# Editing a nanobody against a Deinococcus response regulator

A tryptophan in a loop near the N-terminus is the most distinctive residue of this site on a Deinococcus response regulator. Around it lie the rest of that loop, the C-terminal helix and nonpolar side chains from nearby segments. The binder is a 117-residue nanobody (VHH). All structures and binding effects described here come from computation, and none was measured in a laboratory.

Target sequence: MAVDQWGEARIPLIRQVLIVEDSAADTLLLEMAFAEQAPDVEVHSVIDGTTAVARCLSSDPPQLVVLDMHLPGEAGWDVLASLRRNVGASLQVVCWSSHAHPDEVQAVLDQGALAYLEKPLGLTGFADLVDTILTL

Starting nanobody: EVQLVESGGGLVQTGGSLRLSCTASGSPIKRYKIGWYRQVPGTQYELVAGINGIGSTKYEDSVKGRFTISRDNAKNTLYLQMNSLKPEDTGMYYCAGRRIIDEEYSWGQGTQVTVSS

Co-folded model of the target and the binder:
Amino acid sequence: MAVDQWGEARIPLIRQVLIVEDSAADTLLLEMAFAEQAPDVEVHSVIDGTTAVARCLSSDPPQLVVLDMHLPGEAGWDVLASLRRNVGASLQVVCWSSHAHPDEVQAVLDQGALAYLEKPLGLTGFADLVDTILTL
Amino acid sequence: EVQLVESGGGLVQTGGSLRLSCTASGSPIKRYKIGWYRQVPGTQYELVAGINGIGSTKYEDSVKGRFTISRDNAKNTLYLQMNSLKPEDTGMYYCAGRRIIDEEYSWGQGTQVTVSS
């Protein structure tokens, strides 16, 4: 039993990551980057917020969600709020998008997201992105 | 597996400065959420200062404005610049880090800081 070194209660080991992303290309690249950088982590993906919430409430839930802030037909912070309401504060969420706005960034951090990250502009940035996620 | 070795501790008078170093081997330091911890009397460790992969920092309230954490990825080294030292800063200082997929932290063996009046 260990306490988080930032003084928080121990956060569960991340064994499963859920990617919430409607872009098949971004999903594939992020999945490949996780497979390279953290091969022991199980990675799954869904394309919308409703399915993401259902997956997090299942019998085999993820410990980390990577949430696209700009899904078709739904705002990412509404999805984050739904995750907090239904799943709780212990779920670790990283938000990502192609275009970060300062007000959007602050809003998701205020809701307890670990970080708001920009999607890489090229194929080579995804490994660095995963490395960054693993340090949060 | 990352290995961490601290250095730079010592004896210093009140108001003085020290710079602690934590050199990592076996893995790049940038891949870790990493920080400096000091032992509270008894057996508790408390975070003094930490830095994550995006450069976000956290400081214990009593050291804010006096201590600065920094990271030099090229030298694979974490630093703690300690200014305006006080007797209550006396303690064993440890470098420790982990990733969110790691079950346990990697710890150094510590370096002693003693602040005399």

Numbering runs sequentially along each chain, without an antibody scheme. Every edit is to the nanobody, and each step is compared with the current lead, the best design up to that point.

## Step 1: K33→I, K58→F, D102→Y

With K33→I in CDR1, K58→F in CDR2 and D102→Y in CDR3, the nanobody is predicted to bind worse, and the starting design stays the lead. In that design both lysines lie against target W6, while D102 only grazes target L13. K33 also hydrogen-bonds to the target backbone at L136, and K58 at W6. Neither replacement can make such a bond, which may be why the variant has no reliable placement.

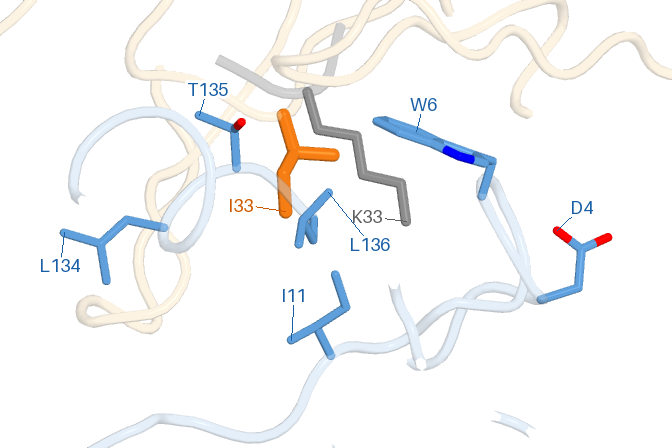
K33→I near target W6, T135 and L136, with the old side chain gray, the new one orange and target residues blue. Only one of the repeated predictions is pictured each time, with dashes for its possible hydrogen bonds; the text follows the consensus of the predictions, so the two can differ.

## Step 2: Y32→F

Y32→F in CDR1 is predicted to be harmless but no improvement, so it is not kept. Either ring only brushes target T135, suggesting that the tyrosine hydroxyl contributes little.

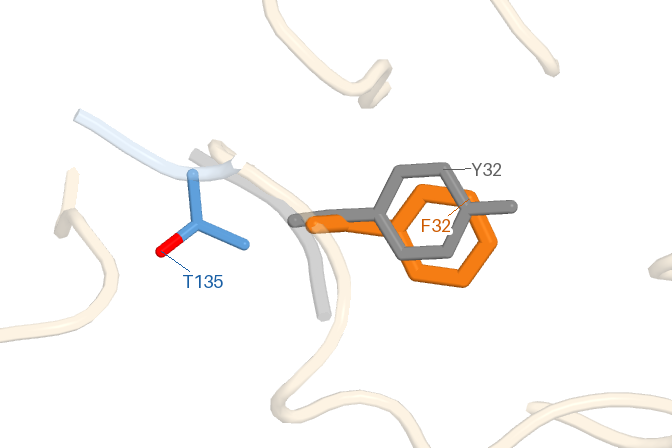
Y32→F beside target T135.

## Step 3: I101→L

I101→L in CDR3 is expected to reduce affinity and is dropped. The isoleucine rests against target A38, V41 and L134, whereas the leucine variant cannot be positioned with confidence. The two are equal in size, so the branching of the side chain may matter here.

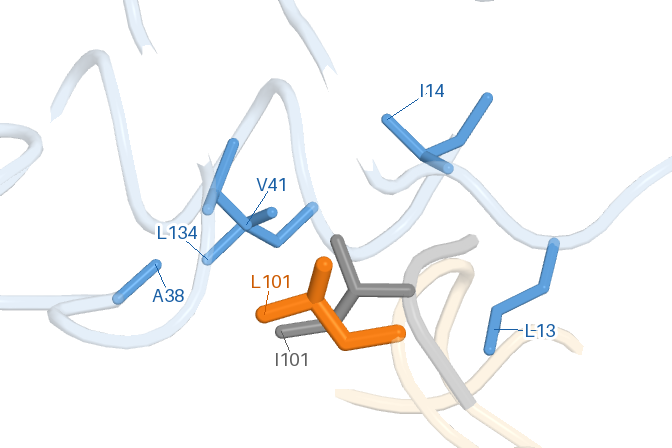
I101→L near target A38, V41 and L134.

## Step 4: I100→L

For I100→L in CDR3 the predicted effect is positive, and this variant becomes the current lead. Both residues nestle among target I14, L134 and L136 and form backbone-to-backbone hydrogen bonds with I14 and L134. Elsewhere, binder K58 gains a salt bridge to target E8. Leucine may fit this nonpolar patch more comfortably, though its unchanged partners do not explain the gain.

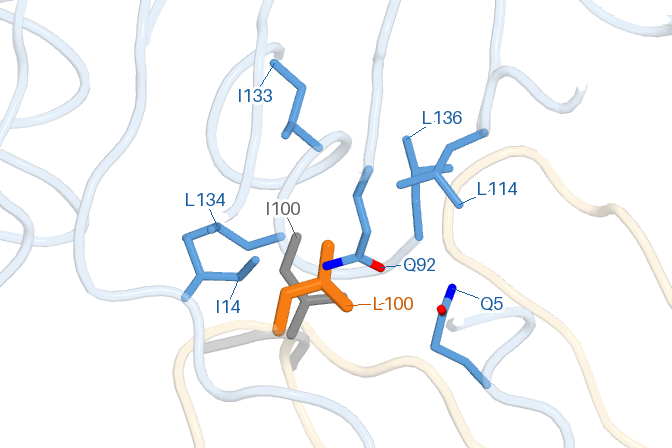
I100→L among target I14, L134 and L136.

## Step 5: R31→Q, I54→L

Together, R31→Q in CDR1 and I54→L in CDR2 are expected to enhance affinity greatly, and both enter the lead. Q31 trades the arginine's salt bridge to target D131 for a hydrogen bond and also lies against target L134, while binder K30 takes up a salt bridge to D131. Where I54 meets only target L136, L54 reaches L117 and T132 as well. Binder N52 gains contact with target T135, and binder K33 loses its packing against L136. Broader nonpolar burial and rearranged polar contacts are both plausible causes.

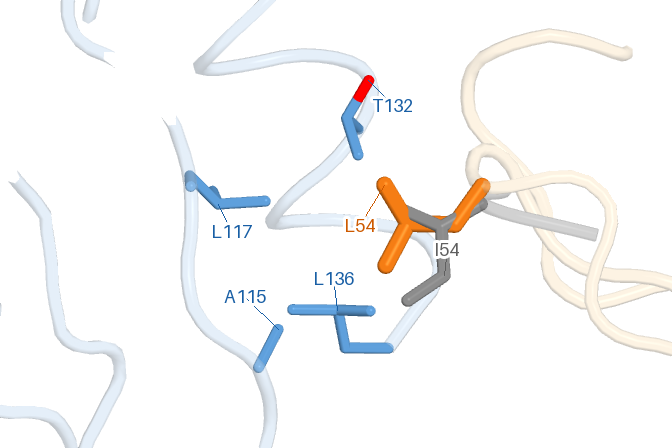
I54→L near target L117, T132 and L136.

## Step 6: G53→F, L54→V, E104→D

G53→F and L54→V in CDR2, with E104→D in CDR3, are predicted to be very harmful and are discarded. No dependable pose emerges. In the lead, the G53 backbone hydrogen-bonds to target T135, so a ring there may crowd the helix. Valine may also be too short to cover the target L117, T132 and L136 patch. E104 has only a glancing contact with target R10.

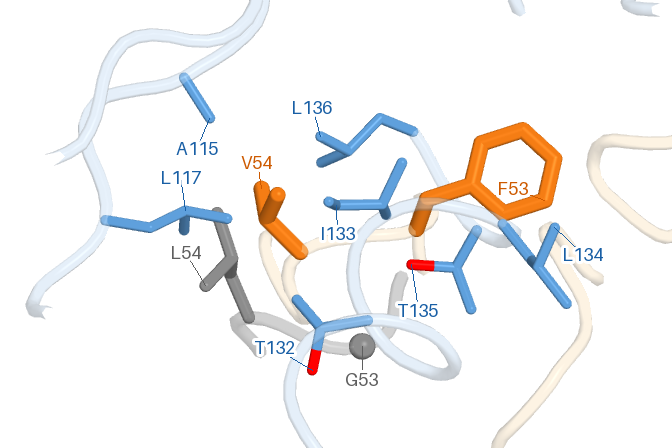
G53→F and L54→V laid onto the earlier design's pose, near target L117, T132, T135 and L136.

## Step 7: Y32→R, R98→H

The variant with Y32→R in CDR1 and R98→H in CDR3 is predicted to bind worse, and the lead stands. Position 32 still skims target T135, but H98 gives up the arginine's light contacts with target I11, P12 and L134. Binder K30 loses its bridge to target D131, Q31 leaves target L134, and N52 leaves target T135. These losses seem to outweigh new contacts from binder K33 to target L136 and from the G53 backbone to that of target T135.

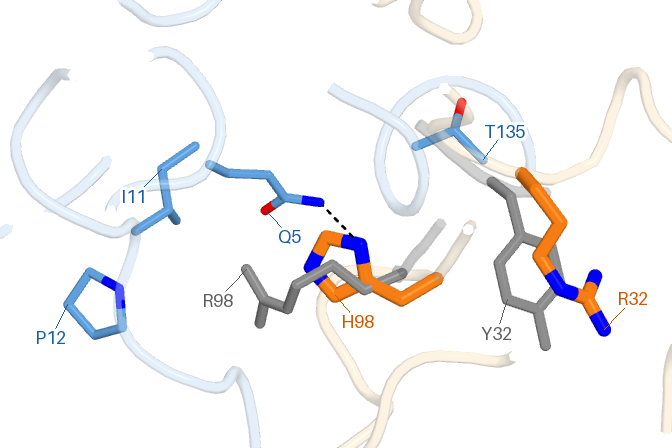
Y32→R and R98→H with target I11, P12 and T135.

## Step 8: D102→E

D102→E in CDR3 has a negative predicted effect and is not kept. Both acids make only marginal contact with target L13, so the contacts do not explain the result.

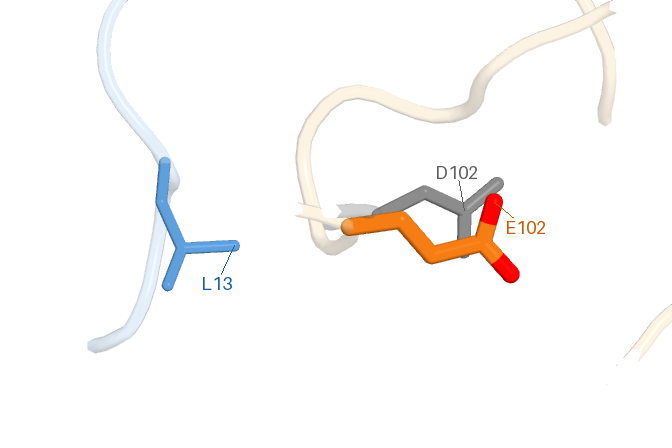
D102→E beside target L13.

## Step 9: K33→R, R98→S

Combining K33→R in CDR1 with R98→S in CDR3 is expected to reduce affinity, leaving the lead unchanged. R33 keeps the lysine's contacts with target W6, T135 and L136 and adds Q5. S98 swaps the arginine's light contacts for a hydrogen bond to target Q5. As in step 7, however, binder K30 loses target D131 as a salt-bridge partner and Q31 loses target L134. Both variants replace R98, which hints that it helps seat the nanobody.

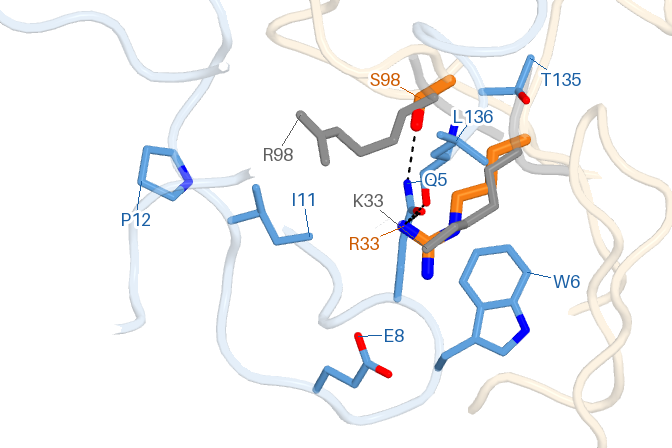
K33→R and R98→S near target Q5, W6, T135 and L136.

## Step 10: K30→R, R99→V

With K30→R in CDR1 and R99→V in CDR3, predicted binding is far worse, and neither edit is retained. In the lead, K30 forms salt bridges with target D128 and D131, and R99 lies along target L134. The variant's placement is uncertain. Arginine preserves the charge at 30 but changes its geometry, and valine shortens the reach at 99, so either could be responsible.

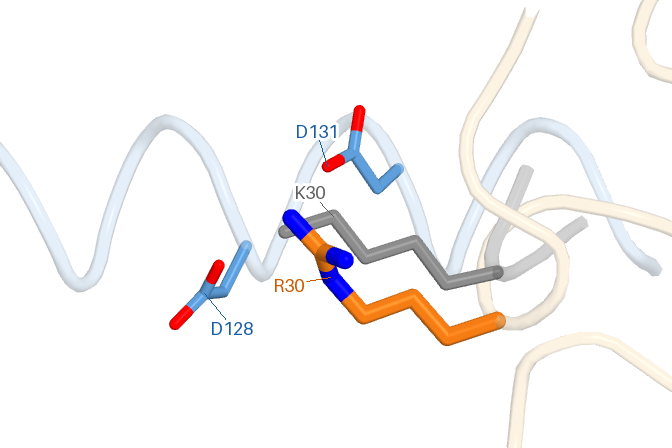
K30→R laid onto the earlier design's pose, beside target D128 and D131.

## Step 11: K33→I

On its own, K33→I in CDR1 is predicted to be very harmful and is rejected. The lysine runs along target W6 and T135 and hydrogen-bonds to the L136 backbone, and without it no convincing pose is found. Isoleucine offers nonpolar surface but lacks the reach and the charged tip, both of which this position probably needs.

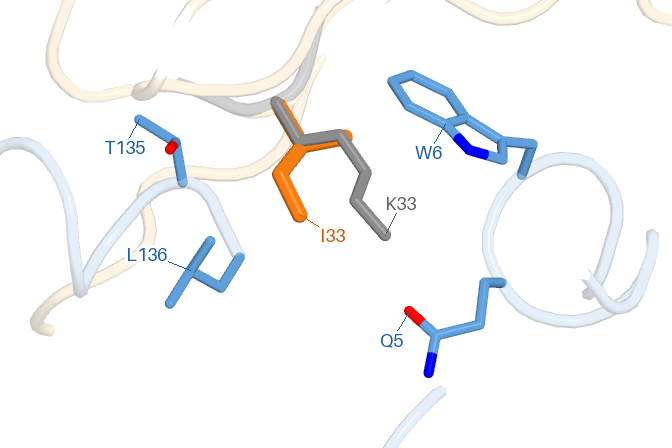
K33→I laid onto the earlier design's pose, near target W6, T135 and L136.

## Step 12: G50→A, S56→T

G50→A and S56→T, both in CDR2, are predicted to be helpful and join the lead. Glycine scarcely reaches target W6, whereas the alanine methyl sits against it. Binder framework residue L47 also gains contact with target Q5. Position 56 has no lasting target contact before or after, so filling space beside the tryptophan is the likelier cause, though the edits are not separated.

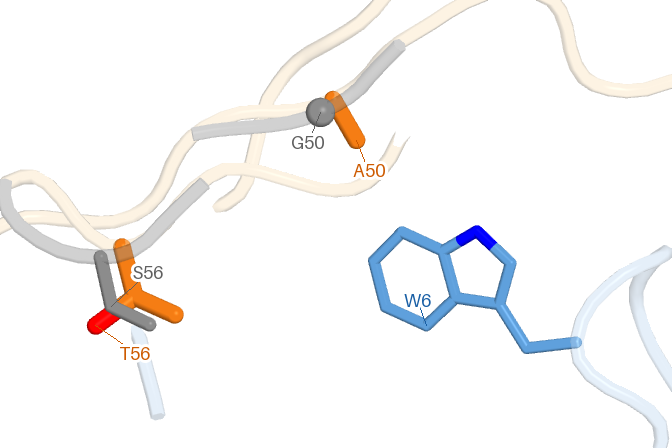
G50→A and S56→T, with target W6.

## Step 13: A50→G, I101→T

A50→G in CDR2 together with I101→T in CDR3 is expected to reduce affinity sharply, so the lead holds. Removing the methyl leaves position 50 only faintly in touch with target W6. T101 keeps the isoleucine's contacts with target V41 and L134, but with a smaller, more polar side chain. Either edit could loosen the nonpolar packing.

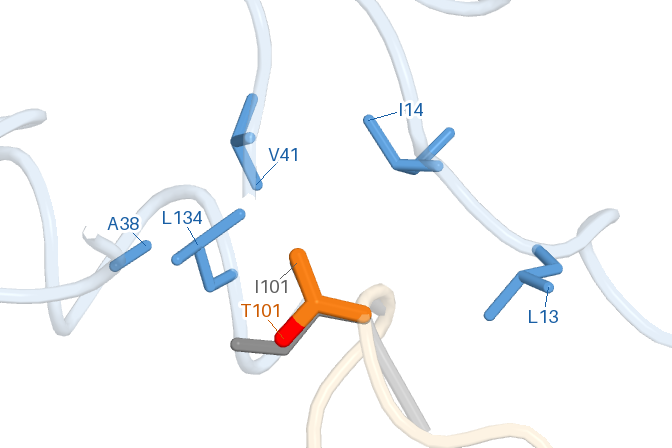
I101→T near target V41 and L134.

## Step 14: I51→M, I101→T, D102→E

With I51→M in CDR2 plus I101→T and D102→E in CDR3, the nanobody is predicted to bind better, and all three pass into the lead. M51 lightly touches target W6, which I51 does not steadily reach. T101 loosens its hold on target V41 and L134 while brushing L13, I14 and A38, and position 102 still grazes target L13. Binder Q31 gains a hydrogen bond to the target Q37 backbone, and K30 loses its bridge to target D128.

These small shifts do not clearly explain the gain. Both CDR3 edits appear in earlier losing variants, so their effects may depend on context, or M51 may compensate for them.

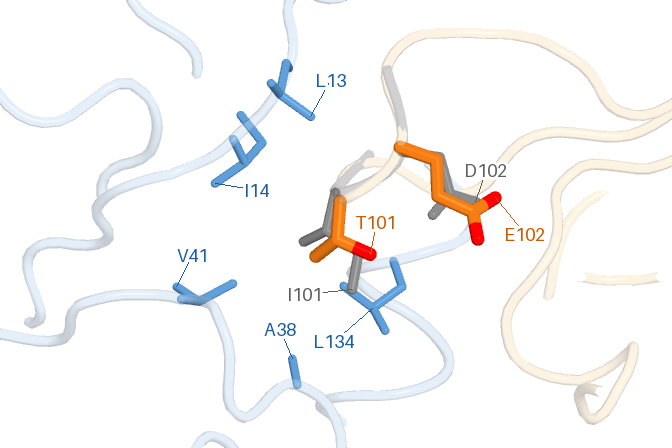
I101→T and D102→E near target L13, I14, A38, V41 and L134.

## Step 15: K33→H, R98→M, E103→W

The predicted effect of K33→H in CDR1 with R98→M and E103→W in CDR3 is strongly negative, and the variant is set aside. It has no reliable pose. In the lead, K33 bonds to the target L136 backbone, R98 bonds to the target I11 backbone despite the like charge of target R10 nearby, and E103 forms a salt bridge and a backbone hydrogen bond with R10. Replacing all three charged side chains probably removes too many polar anchors.

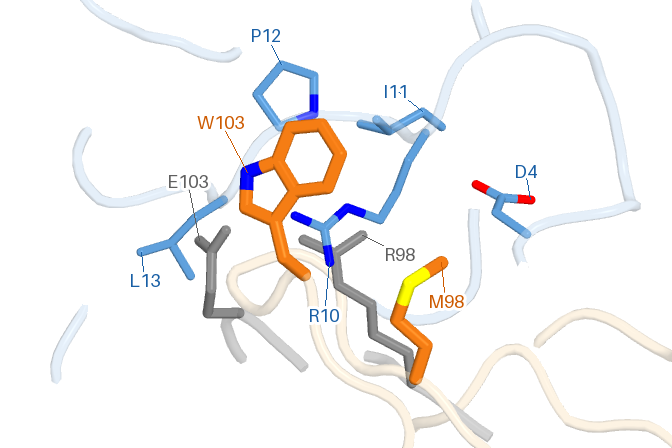
R98→M and E103→W laid onto the earlier design's pose, near target R10 and I11.

## Step 16: G53→S, E103→W, Y105→Q

G53→S in CDR2, with E103→W and Y105→Q in CDR3, is predicted to bind far worse and is not adopted. Its position on the target is again unresolved. Tryptophan cannot replace the salt bridge to target R10, and even serine may disturb the close backbone approach to target T135. Y105, which only skirts target D4 and R10, seems a less likely cause.

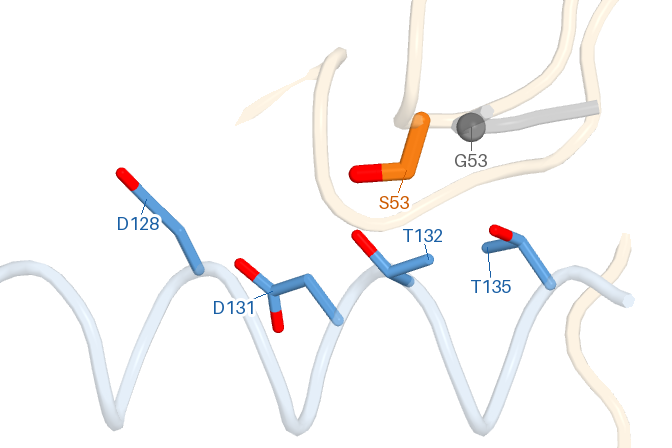
G53→S near target D131, T132 and T135.

## Step 17: R98→Q, Y105→F

R98→Q and Y105→F in CDR3 are expected to reduce affinity and are not kept. Q98 escapes the like charge of target R10 but loses the bond to the target I11 backbone, leaving a faint contact with target L134. F105 loses the tyrosine's light touch on target D4 and R10, and binder L47 no longer rests on target Q5. The lost contacts appear to outweigh any relief from repulsion.

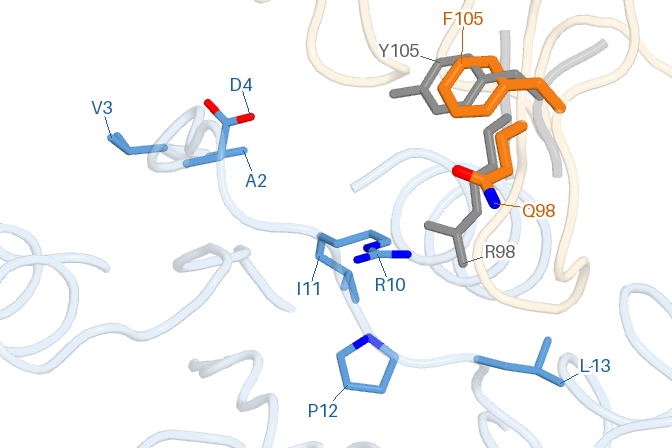
R98→Q and Y105→F near target D4, R10 and I11.

## The resulting design

The best design overall comes from step 14 and carries R31→Q, G50→A, I51→M, I54→L, S56→T, I100→L, I101→T and D102→E. It is predicted to bind far better than the start, with a confidently modelled interface.

Final nanobody: EVQLVESGGGLVQTGGSLRLSCTASGSPIKQYKIGWYRQVPGTQYELVAAMNGLGTTKYEDSVKGRFTISRDNAKNTLYLQMNSLKPEDTGMYYCAGRRLTEEEYSWGQGTQVTVSS

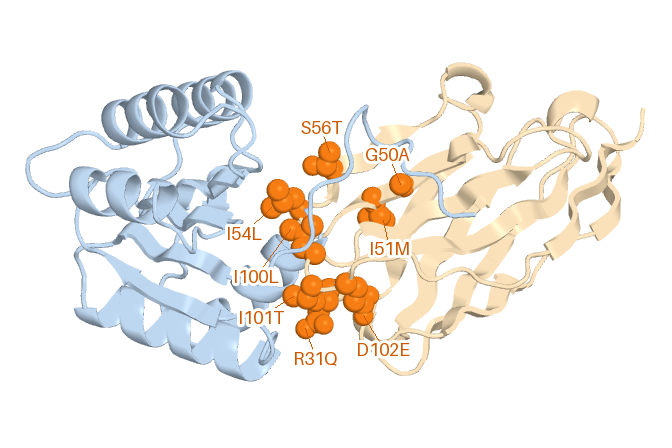
The whole final complex, with the target pale blue, the binder pale orange and side chains that differ from the start as orange spheres.

## What this target wants from a binder

The predictions favor nonpolar side chains of particular shape around the target's C-terminal end. Binder L100 covers target I11, I14, L134 and L136 while pairing backbones with I14 and L134. Binder L54 spans target L117, T132 and L136, and the long chain of R99 lies against target L134.

Around target W6, they favor a small methyl at binder position 50 and lysines at 33 and 58, which combine packing with hydrogen bonds to the target backbone. K33 has the firmest support, since its replacement by isoleucine is tested alone. The binder framework backbone at Y45 and L47 holds target Q5.

Polar partners complete the modelled interface: binder K30 and Q31 for target D131, E103 for target R10, R98 for the target I11 backbone, and the G53 backbone for target T135.

The predictions argue against isoleucine at 33 and leucine at 101. They also disfavor adding a side chain at 53, replacing R98 or putting tryptophan at 103, although those changes occur only alongside other edits. Threonine at 101 and glutamate at 102 are favored only as a set with methionine at 51.